# Mutating a nanobody against thiamine diphosphokinase

The target is thiamine diphosphokinase from Thermotogae.

Target sequence: MDVIVAADSGAEKLRELERPPEILVGDMDSISPATLEWCRKSGTQILIFPPEKDDTDTTLAIKILYERGALEVDIFGASGRREDHFLATLFSIYGADANMKLLITEENFQAGLIRSDSRTIMEAIEGETWSFLPFGSGLPVVTLEGFKYPLEGQTLDYTRPLGVSNVATGSLVKVMCRGGALLYFRWLKEF

Starting nanobody, numbered sequentially like the target: EVQLVESGGGLVQPGGSLRLSCAASGRTPRLSAMAWFRQAPGQEREFVAGIYLYGDQTLYADSVRGRFTNSRDNSKNTLYLQMNSLRAEDTAVYYCAASQIYDGNGRITPEQMDYWGQGTLVTVSS

In silico complex, binder last:
């Protein structure tokens, strides 16, 4: 079940797309009153956490959704402000329960995690730029299919970005990963 | 659409007790707070007691603290207000309200409420 979380002004894009989030999280200082009201009328749960807490707002929202049985979550508004907050969100995705599939969706890219010992098939559009980076513990052994620069059983380490700036060659891409996790970025075609 | 139904109002003597209940029903978004407000003739609605449904934090107006107790049945989205040591100034129509907003800073206001019940009259008189 796909569930949408909006962080702060990420709800503005969701309003343009007419895709109401299940949860809107943050302090609400960067969201227009009209978008906030739209969320309320659409049934969105709005969570304003106190500033003195151990977890980020996005992490708390993910935990709540896991407790409710959500397995596939799309997060809007994770990037675009501070790069350290975006990186913290990526760490939260890595730390989330392995049964959850968490996708970051922004205007010009999508990002997500491919966990160790997995085989993943994802939608693509021919010509899209994709990057794959090792993430977390271990060094992943990676096979990439459906790309201009395929990999077969290739170890990716942090010092050599062999998976960066690949190009999708069709409508599906396949990624196999062993011994470590991968962070992927899918850069959407400009329109 | 959420429907809130209050019950338990009535006539009671000063010093007596009364228990109000509020049931939420219908096609509902996930609620984050429920609260009681009251309105005496010629007065504005005033906050009485509330509860955040995330974390179960309860809040009380100073005028009722120690005399009124909130509780809820988590399985039914039902809010209860136990009113003890009732006074003449507690006479009012009591409204149940609910909100999709969780505000961890402990604020419950009428402007935050997304849904309102029709009210139940409580009369405290000798």
């Amino acid at each position: 079940m796909d569930v949408i979380v909006a962080a702060d002004s990420g709800a503005e894009k969701l309003r343009e797309l007419e895709r109401p989030p299940e949860i809107l999280v943050g302090d609400m200082d960067s969201i227009s009153p009209a978008t906030l009201e739209w969320c309320r009328k659409s049934g969105t749960q709005i969570l304003i956490f106190p500033p003195e807490k151990d977890d980020t707002d996005t992490t708390l929202a993910i935990k709540i959704l896991y407790e409710r049985g959500a397995l596939e979550v799309d997060i809007f508004g994770a990037s675009g402000r501070r790069e350290d907050h975006f990186l913290a969100t990526l760490f939260s995705i890595y730390g989330a329960d392995a049964n959850m599939k968490l996708l970051i969706t922004e205007e010009n890219f999508q990002a997500g995690l491919i966990r160790s010992d997995s085989r993943t098939i994802m939608e693509a559009i021919e010509g899209e730029t994709w990057s794959f980076l090792p993430f977390g513990s271990g060094l992943p052994v990676v096979t990439l299919e459906g790309f201009k620069y395929p990999l077969e059983g290739q170890t990716l380490d942090y010092t050599r970005p062999l998976g960066v700036s690949n190009v999708a060659t069709g409508s599906l891409v396949k990624v196999m990963c062993r011994g470590g996790a991968l962070l992927y970025f899918r850069w959407l075609k400009e329109f | 659409e959420v429907q809130l139904v209050e019950s338990g109002g009535g006539l009671v003597q000063p010093g007596g007790s009364l228990r109000l209940s509020c049931a939420a029903s219908g096609r509902t978004p996930r609620l984050s707070a429920m609260a009681w407000f009251r309105q005496a003739p010629g007065q504005e609605r005033e906050f009485v007691a509330g509860i955040y449904l995330y974390g179960d934090q309860t809040l009380y107006a100073d005028s009722v603290r120690g005399r009124f107790t909130n509780s809820r049945d988590n399985s039914k989205n039902t809010l209860y207000l136990q009113m003890n040591s009732l006074r003449a100034e507690d006479t009012a129509v009591y409204y149940c309200a609910a909100s999709q907003i969780y505000d961890g800073n402990g604020r419950i206001t009428p402007e935050q409420m997304d849904y309102w019940g029709q009210g139940t009259l409580v009369t405290v008189s000798s």

All structures and binding effects here are computed predictions that would need confirming by experiment.

## The binder's CDR1 and CDR3 loops

The binder's R30, in CDR1, rests against target Q45 near the similarly charged R68, while its D103, in CDR3, grazes target I48. How would you rate R30H with D103Y for affinity? Strongly negative, by prediction. The variant has no reliable docked position, and the loss cannot be assigned to either mutation.

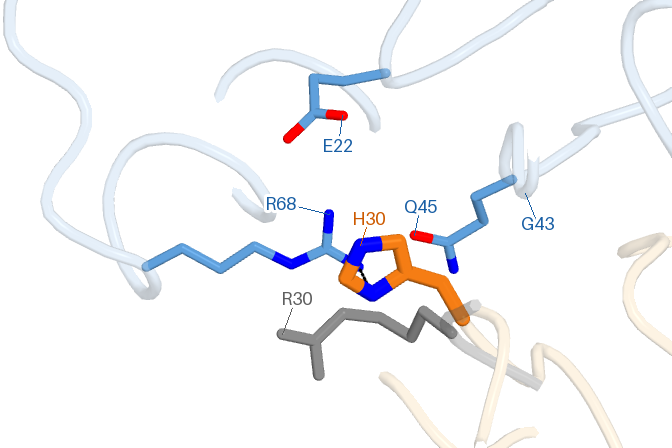
R30H near target E22, G43, Q45 and R68, with the old side chain gray, the new one orange and target residues blue. Only one of the repeated predictions is pictured each time, with dashes for its possible hydrogen bonds; the description keeps to bonds found in a majority of the models.

The next round pairs R30L, at that same CDR1 site, with D114P in CDR3, where the aspartate forms a salt bridge with target R40. What do they do to the interaction? They are predicted to loosen it greatly, leaving no dependable pose. Proline cannot make the salt bridge and restricts the backbone, though the leucine may contribute too.

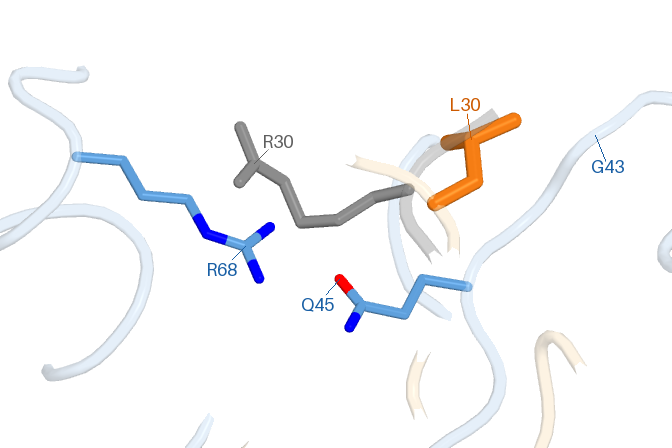
R30L beside target G43, Q45 and R68.

Binder N105, in CDR3, only brushes target I48, P50 and P51. Would you keep N105R or drop it? Either way, since predicted binding hardly shifts, and the baseline (the best design so far) stands. The arginine skims I48 and P50, apparently too peripheral to matter. In CDR1, the P29 backbone gains a hydrogen bond to target R68 and R30 leaves Q45 and R68, without evident benefit.

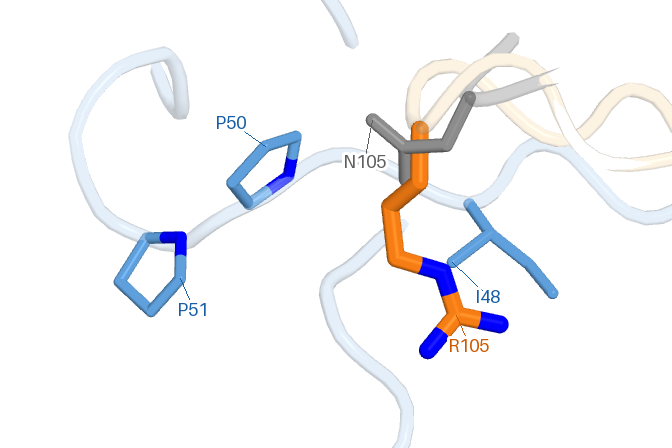
N105R next to target I48, P50 and P51.

## Target helices and the adjoining loop

In CDR2, binder Y54 lies against I64 on a target helix. Would you expect Y54I to destabilise the complex? No, the complex is likely stabilised, and this variant becomes the baseline. Isoleucine packs against target L60 instead, and a compact, branched side chain may suit that nonpolar surface better than a ring. Binder P29 also bonds to R68, while R30 moves from Q45 and R68 to target G43. A similar shift brought no predicted gain with N105R, which points toward the isoleucine's own packing.

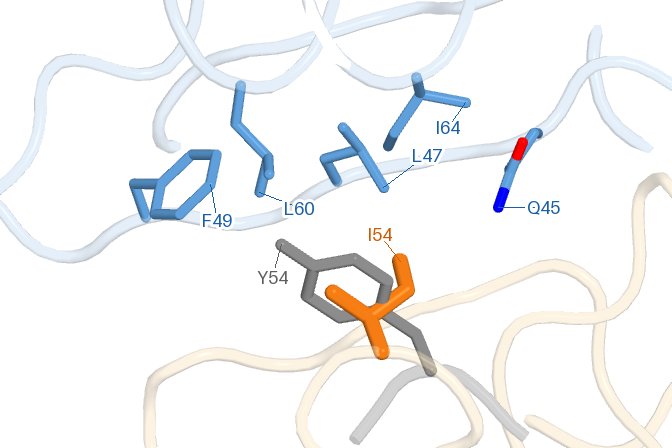
Y54I among target Q45, L47, F49, L60 and I64.

Binder Q100, in CDR3, touches target G43, hydrogen-bonds to the T44 backbone and pairs its own backbone with that of I46. Does Q100R favour binding or disfavour it? It favours binding in the model and joins the baseline. Arginine keeps those contacts and adds hydrogen bonds to the backbone of target R40 and G43. A helix ends here, and a long, positive hydrogen-bond donor probably suits the carbonyl oxygens exposed at such a turn.

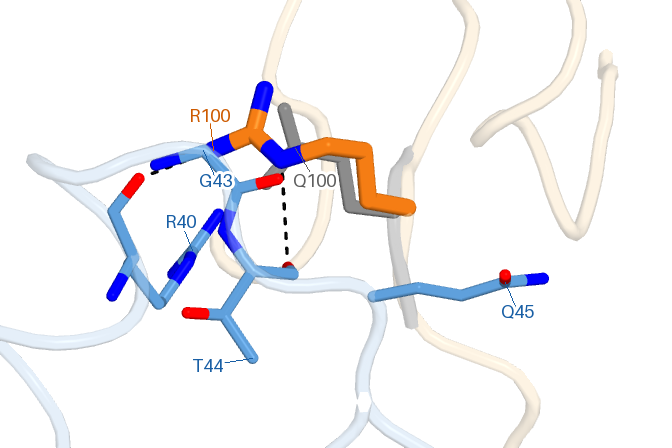
Q100R with target R40, G43, T44 and Q45.

## Along the target strand and around R40

Binder L31, in CDR1, makes slight contact with target Q45, and D103 still grazes I48. How would you rate L31R with D103V? Very negative, most likely, as no convincing pose emerges. Such faint contacts do not explain the loss. Either residue might help shape its loop, but this round cannot say which.

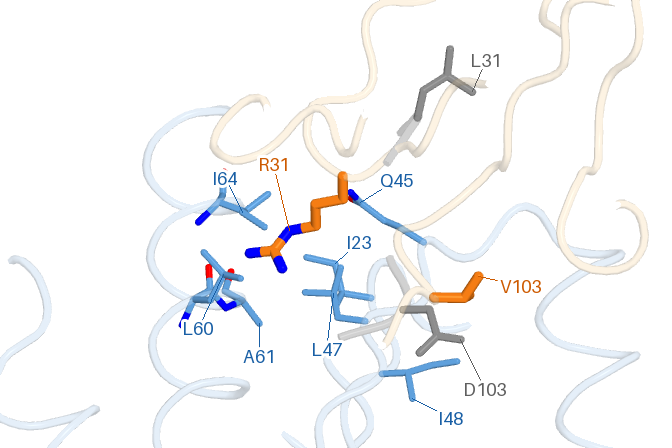
D103V and L31R laid onto the earlier design's pose, near target residues including Q45, L47, I48 and I64.

In CDR3, I101 packs against target R40, I46 and I48, and the backbone of Q112 hydrogen-bonds to R40. What do I101T and Q112D do to the interaction? They are expected to loosen it severely, and the binder finds no settled placement. Threonine offers less nonpolar surface to the target's isoleucines, and aspartate adds a charge that could disturb the loop. Either could be responsible.

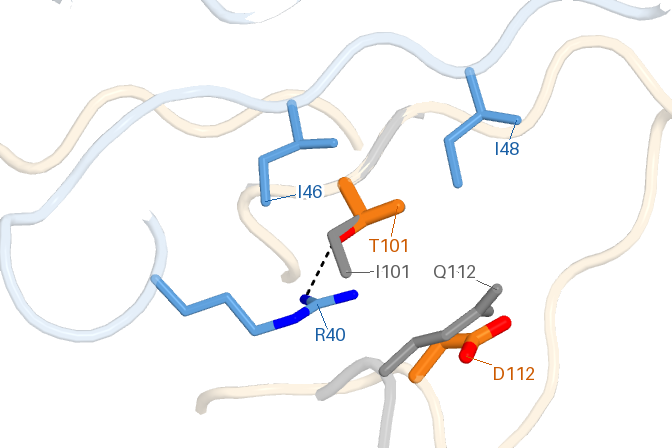
I101T and Q112D by target R40, I46 and I48.

Binder R100 hydrogen-bonds to the backbone of target R40, G43 and T44. Would you keep R100Y or drop it? Drop it, because predicted binding suffers badly. Tyrosine still touches G43 and keeps the backbone pairing with I46, but the side-chain hydrogen bonds vanish. Binder P29 also loses R68, while R30 leaves G43 and returns near R68's positive charge. Bulk alone seems a poor substitute for a flexible donor.

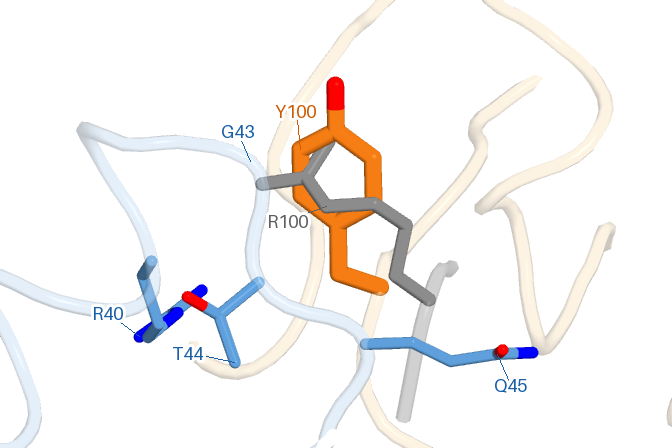
R100Y facing target R40, G43, T44 and Q45.

Binder Q112 meets target R40 through its backbone. Would you expect Q112N to destabilise the complex? Yes, the complex is likely destabilised, so glutamine stays. The bond to R40 survives, but binder I101 loses its packing against target I48. The shorter side chain may support CDR3's shape less well, an indirect effect.

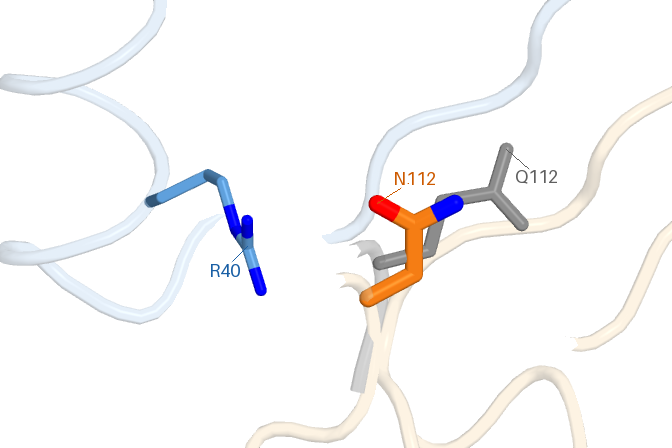
Q112N near target R40.

Binder D114 pairs its negative charge with target R40. Does D114V favour binding or disfavour it? It strongly disfavours predicted binding, and no trustworthy pose remains. Valine cannot form a salt bridge, and as the only mutation here it suggests that this charge pair helps anchor CDR3. That would also fit the earlier result involving D114P.

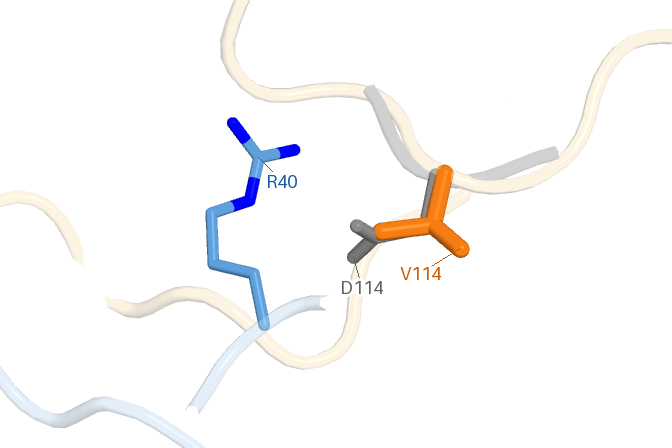
D114V laid onto the earlier design's pose, beside target R40.

In CDR1, the P29 backbone hydrogen-bonds to target R68, and in CDR3, G104 pairs with the backbone of target I48. How would you rate P29S with G104A? Positive, most likely, and both enter the baseline. Each position keeps its hydrogen bond, while A104 now packs against target F49 and binder D103 settles against I48. Alanine's methyl group plausibly adds nonpolar contact without upsetting the strand pairing, but serine may share the credit.

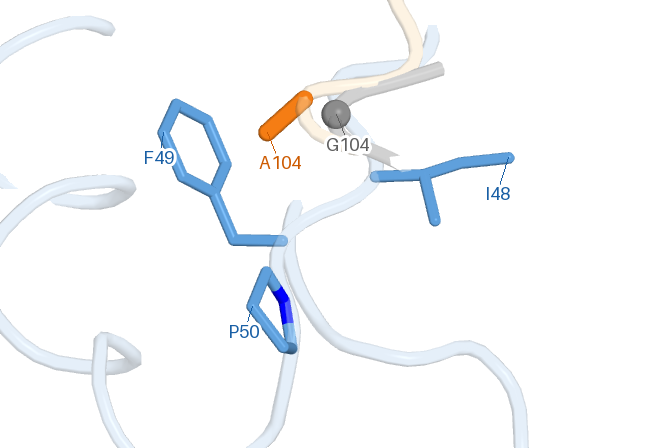
G104A alongside target I48, F49 and P50.

## Target L60 and the G43 turn

Binder I54 sits against target L60, and R100 bonds to the backbone of R40, G43 and T44. What do I54L and R100V do to the interaction? The prediction is a much looser one. Leucine contacts I64 instead of L60, and valine retains only the backbone pairing with I46. Losing arginine's hydrogen bonds is a likely cause, given R100Y, although the leucine's effect is not separated out.

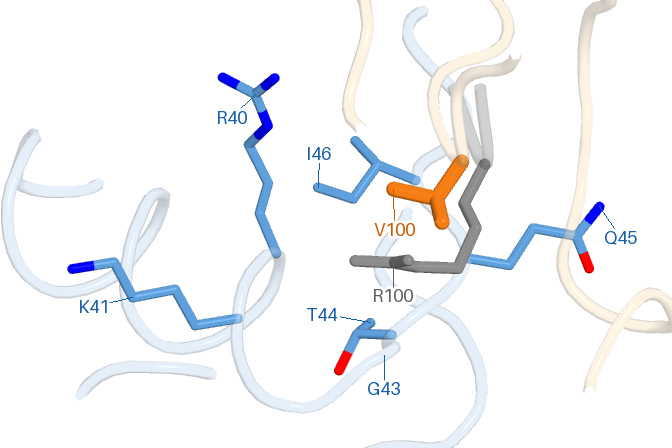
R100V near target R40, K41, G43, T44, Q45 and I46.

In the present baseline, binder R30 forms a salt bridge with target E22, and both packs against G43 and hydrogen-bonds to its backbone. Would you keep R30L on its own? Drop it, as binding is predicted to suffer. Leucine only brushes target E22, G43, Q45 and R68. It has neither a charge nor a side-chain donor, which probably matters on this polar patch.

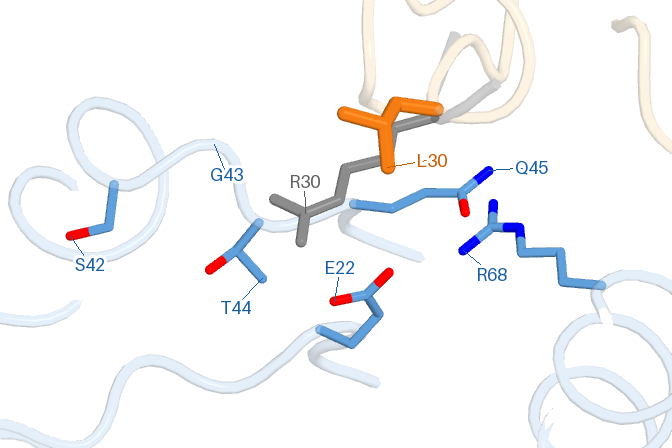
R30L among target E22, G43, Q45 and R68.

## Further positions in the binder's loops

Binder L53, in CDR2, has no lasting contact with the target. Would you expect L53W to destabilise the complex? No, stability likely stays the same, and the baseline keeps leucine. Tryptophan makes no lasting contact either, so its large ring seems to have nothing to engage.

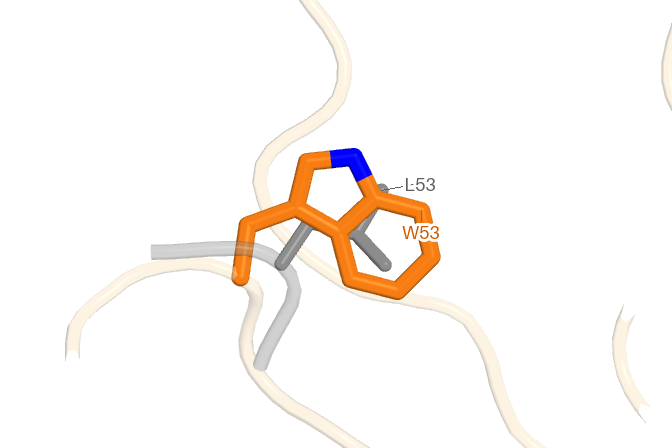
L53W, with no target residue close enough to draw.

Binder R107, in CDR3, has no consistent partner on the target. Does R107K favour binding or disfavour it? Neither, the prediction suggests, and arginine remains. Lysine preserves the charge and also stays clear of the target, so the interface presumably sees little difference.

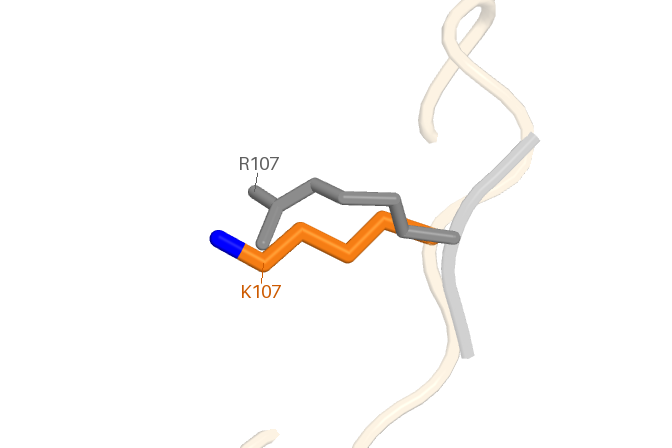
R107K, with no target residue near enough to show.

Binder Y102, in CDR3, pairs its backbone with target I46 and I48 and lays its ring against L47 and F49. How would you rate Y102T? Heavily negative, most likely, with no credible pose left. Threonine is generally comfortable in strands but too small to cover those hydrophobic side chains. Backbone pairing apparently needs the ring's packing to hold it in place.

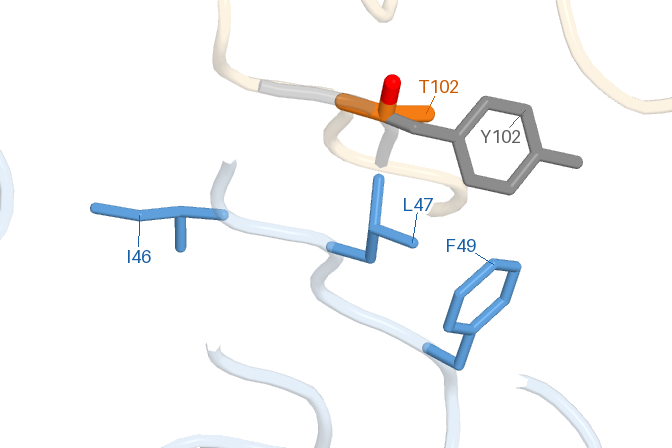
Y102T with target I46, L47 and F49.

Binder S32, in CDR1, hydrogen-bonds to target Q45. What does S32E do to the interaction? It loosens it sharply in the model. Glutamate still bonds to Q45, so the contacts do not explain the result. One possibility is that a longer, charged side chain is costly to accommodate near the target's nonpolar L47 and I64.

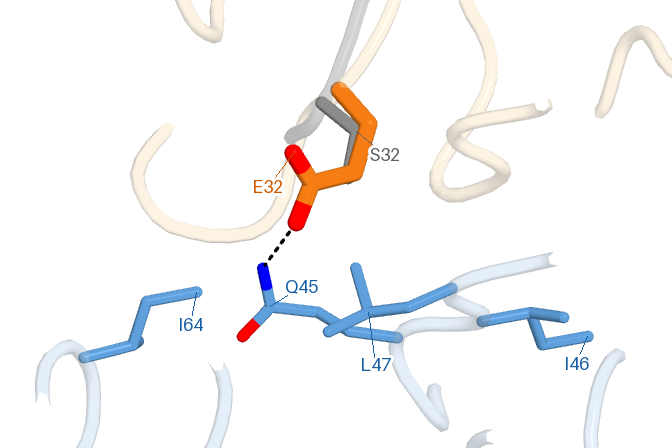
S32E near target Q45, I46, L47 and I64.

Binder N105 now only grazes target P50. Would you keep N105L or drop it? Either way, as computed binding stays about level, and the baseline retains asparagine. Leucine grazes P50 just as lightly. With polar, charged and nonpolar residues all faring alike, this position seems to lie at the edge of the interface.

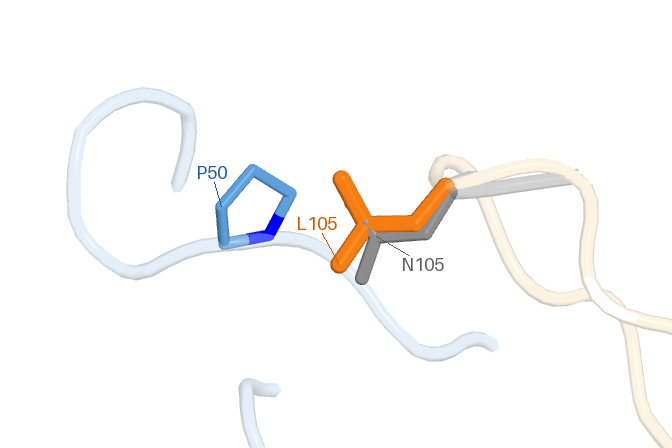
N105L beside target P50.

## What the predictions favour

The best design carries P29S, Y54I, Q100R and G104A. It has a confidently modelled interface and is predicted to bind far better than the starting nanobody.

Final sequence: EVQLVESGGGLVQPGGSLRLSCAASGRTSRLSAMAWFRQAPGQEREFVAGIYLIGDQTLYADSVRGRFTNSRDNSKNTLYLQMNSLRAEDTAVYYCAASRIYDANGRITPEQMDYWGQGTLVTVSS

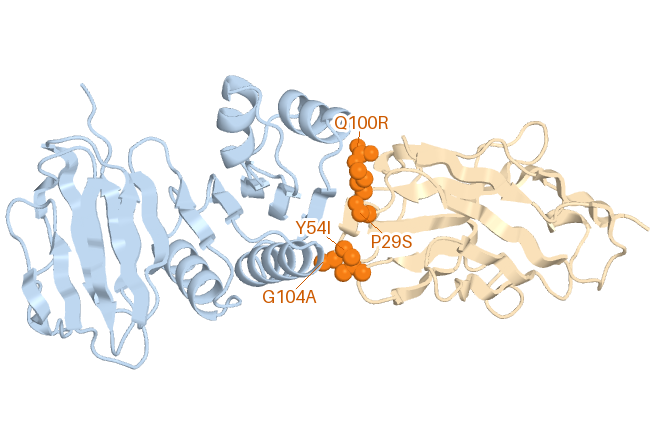
The whole final complex, with the target pale blue, the binder pale orange and side chains that differ from the start as orange spheres.

The predictions favour a CDR3 that pairs its backbone with the target strand at I46 and I48 and covers the strand's hydrophobic side chains. That means a large ring at binder position 102 and probably a nonpolar residue at 101. Alanine at 104 adds contact with target F49, though it was tried only alongside serine at 29. In CDR2, isoleucine at 54 suits target L60.

The polar side of the site favours specific partners: arginine at binder 100 for the target backbone around G43, arginine at 30 for E22 and G43, and aspartate at 114 for R40. The binder's S32 and Q112 are best retained, since keeping their hydrogen bonds did not preserve predicted affinity when their side chains changed.

The models argue against removing those charged anchors, shrinking Y102 or placing glutamate at 32. Binder D103 calls for caution, although it was only ever replaced alongside another mutation. Binder positions 53, 105 and 107 tolerate the substitutions tried but offer no predicted gain.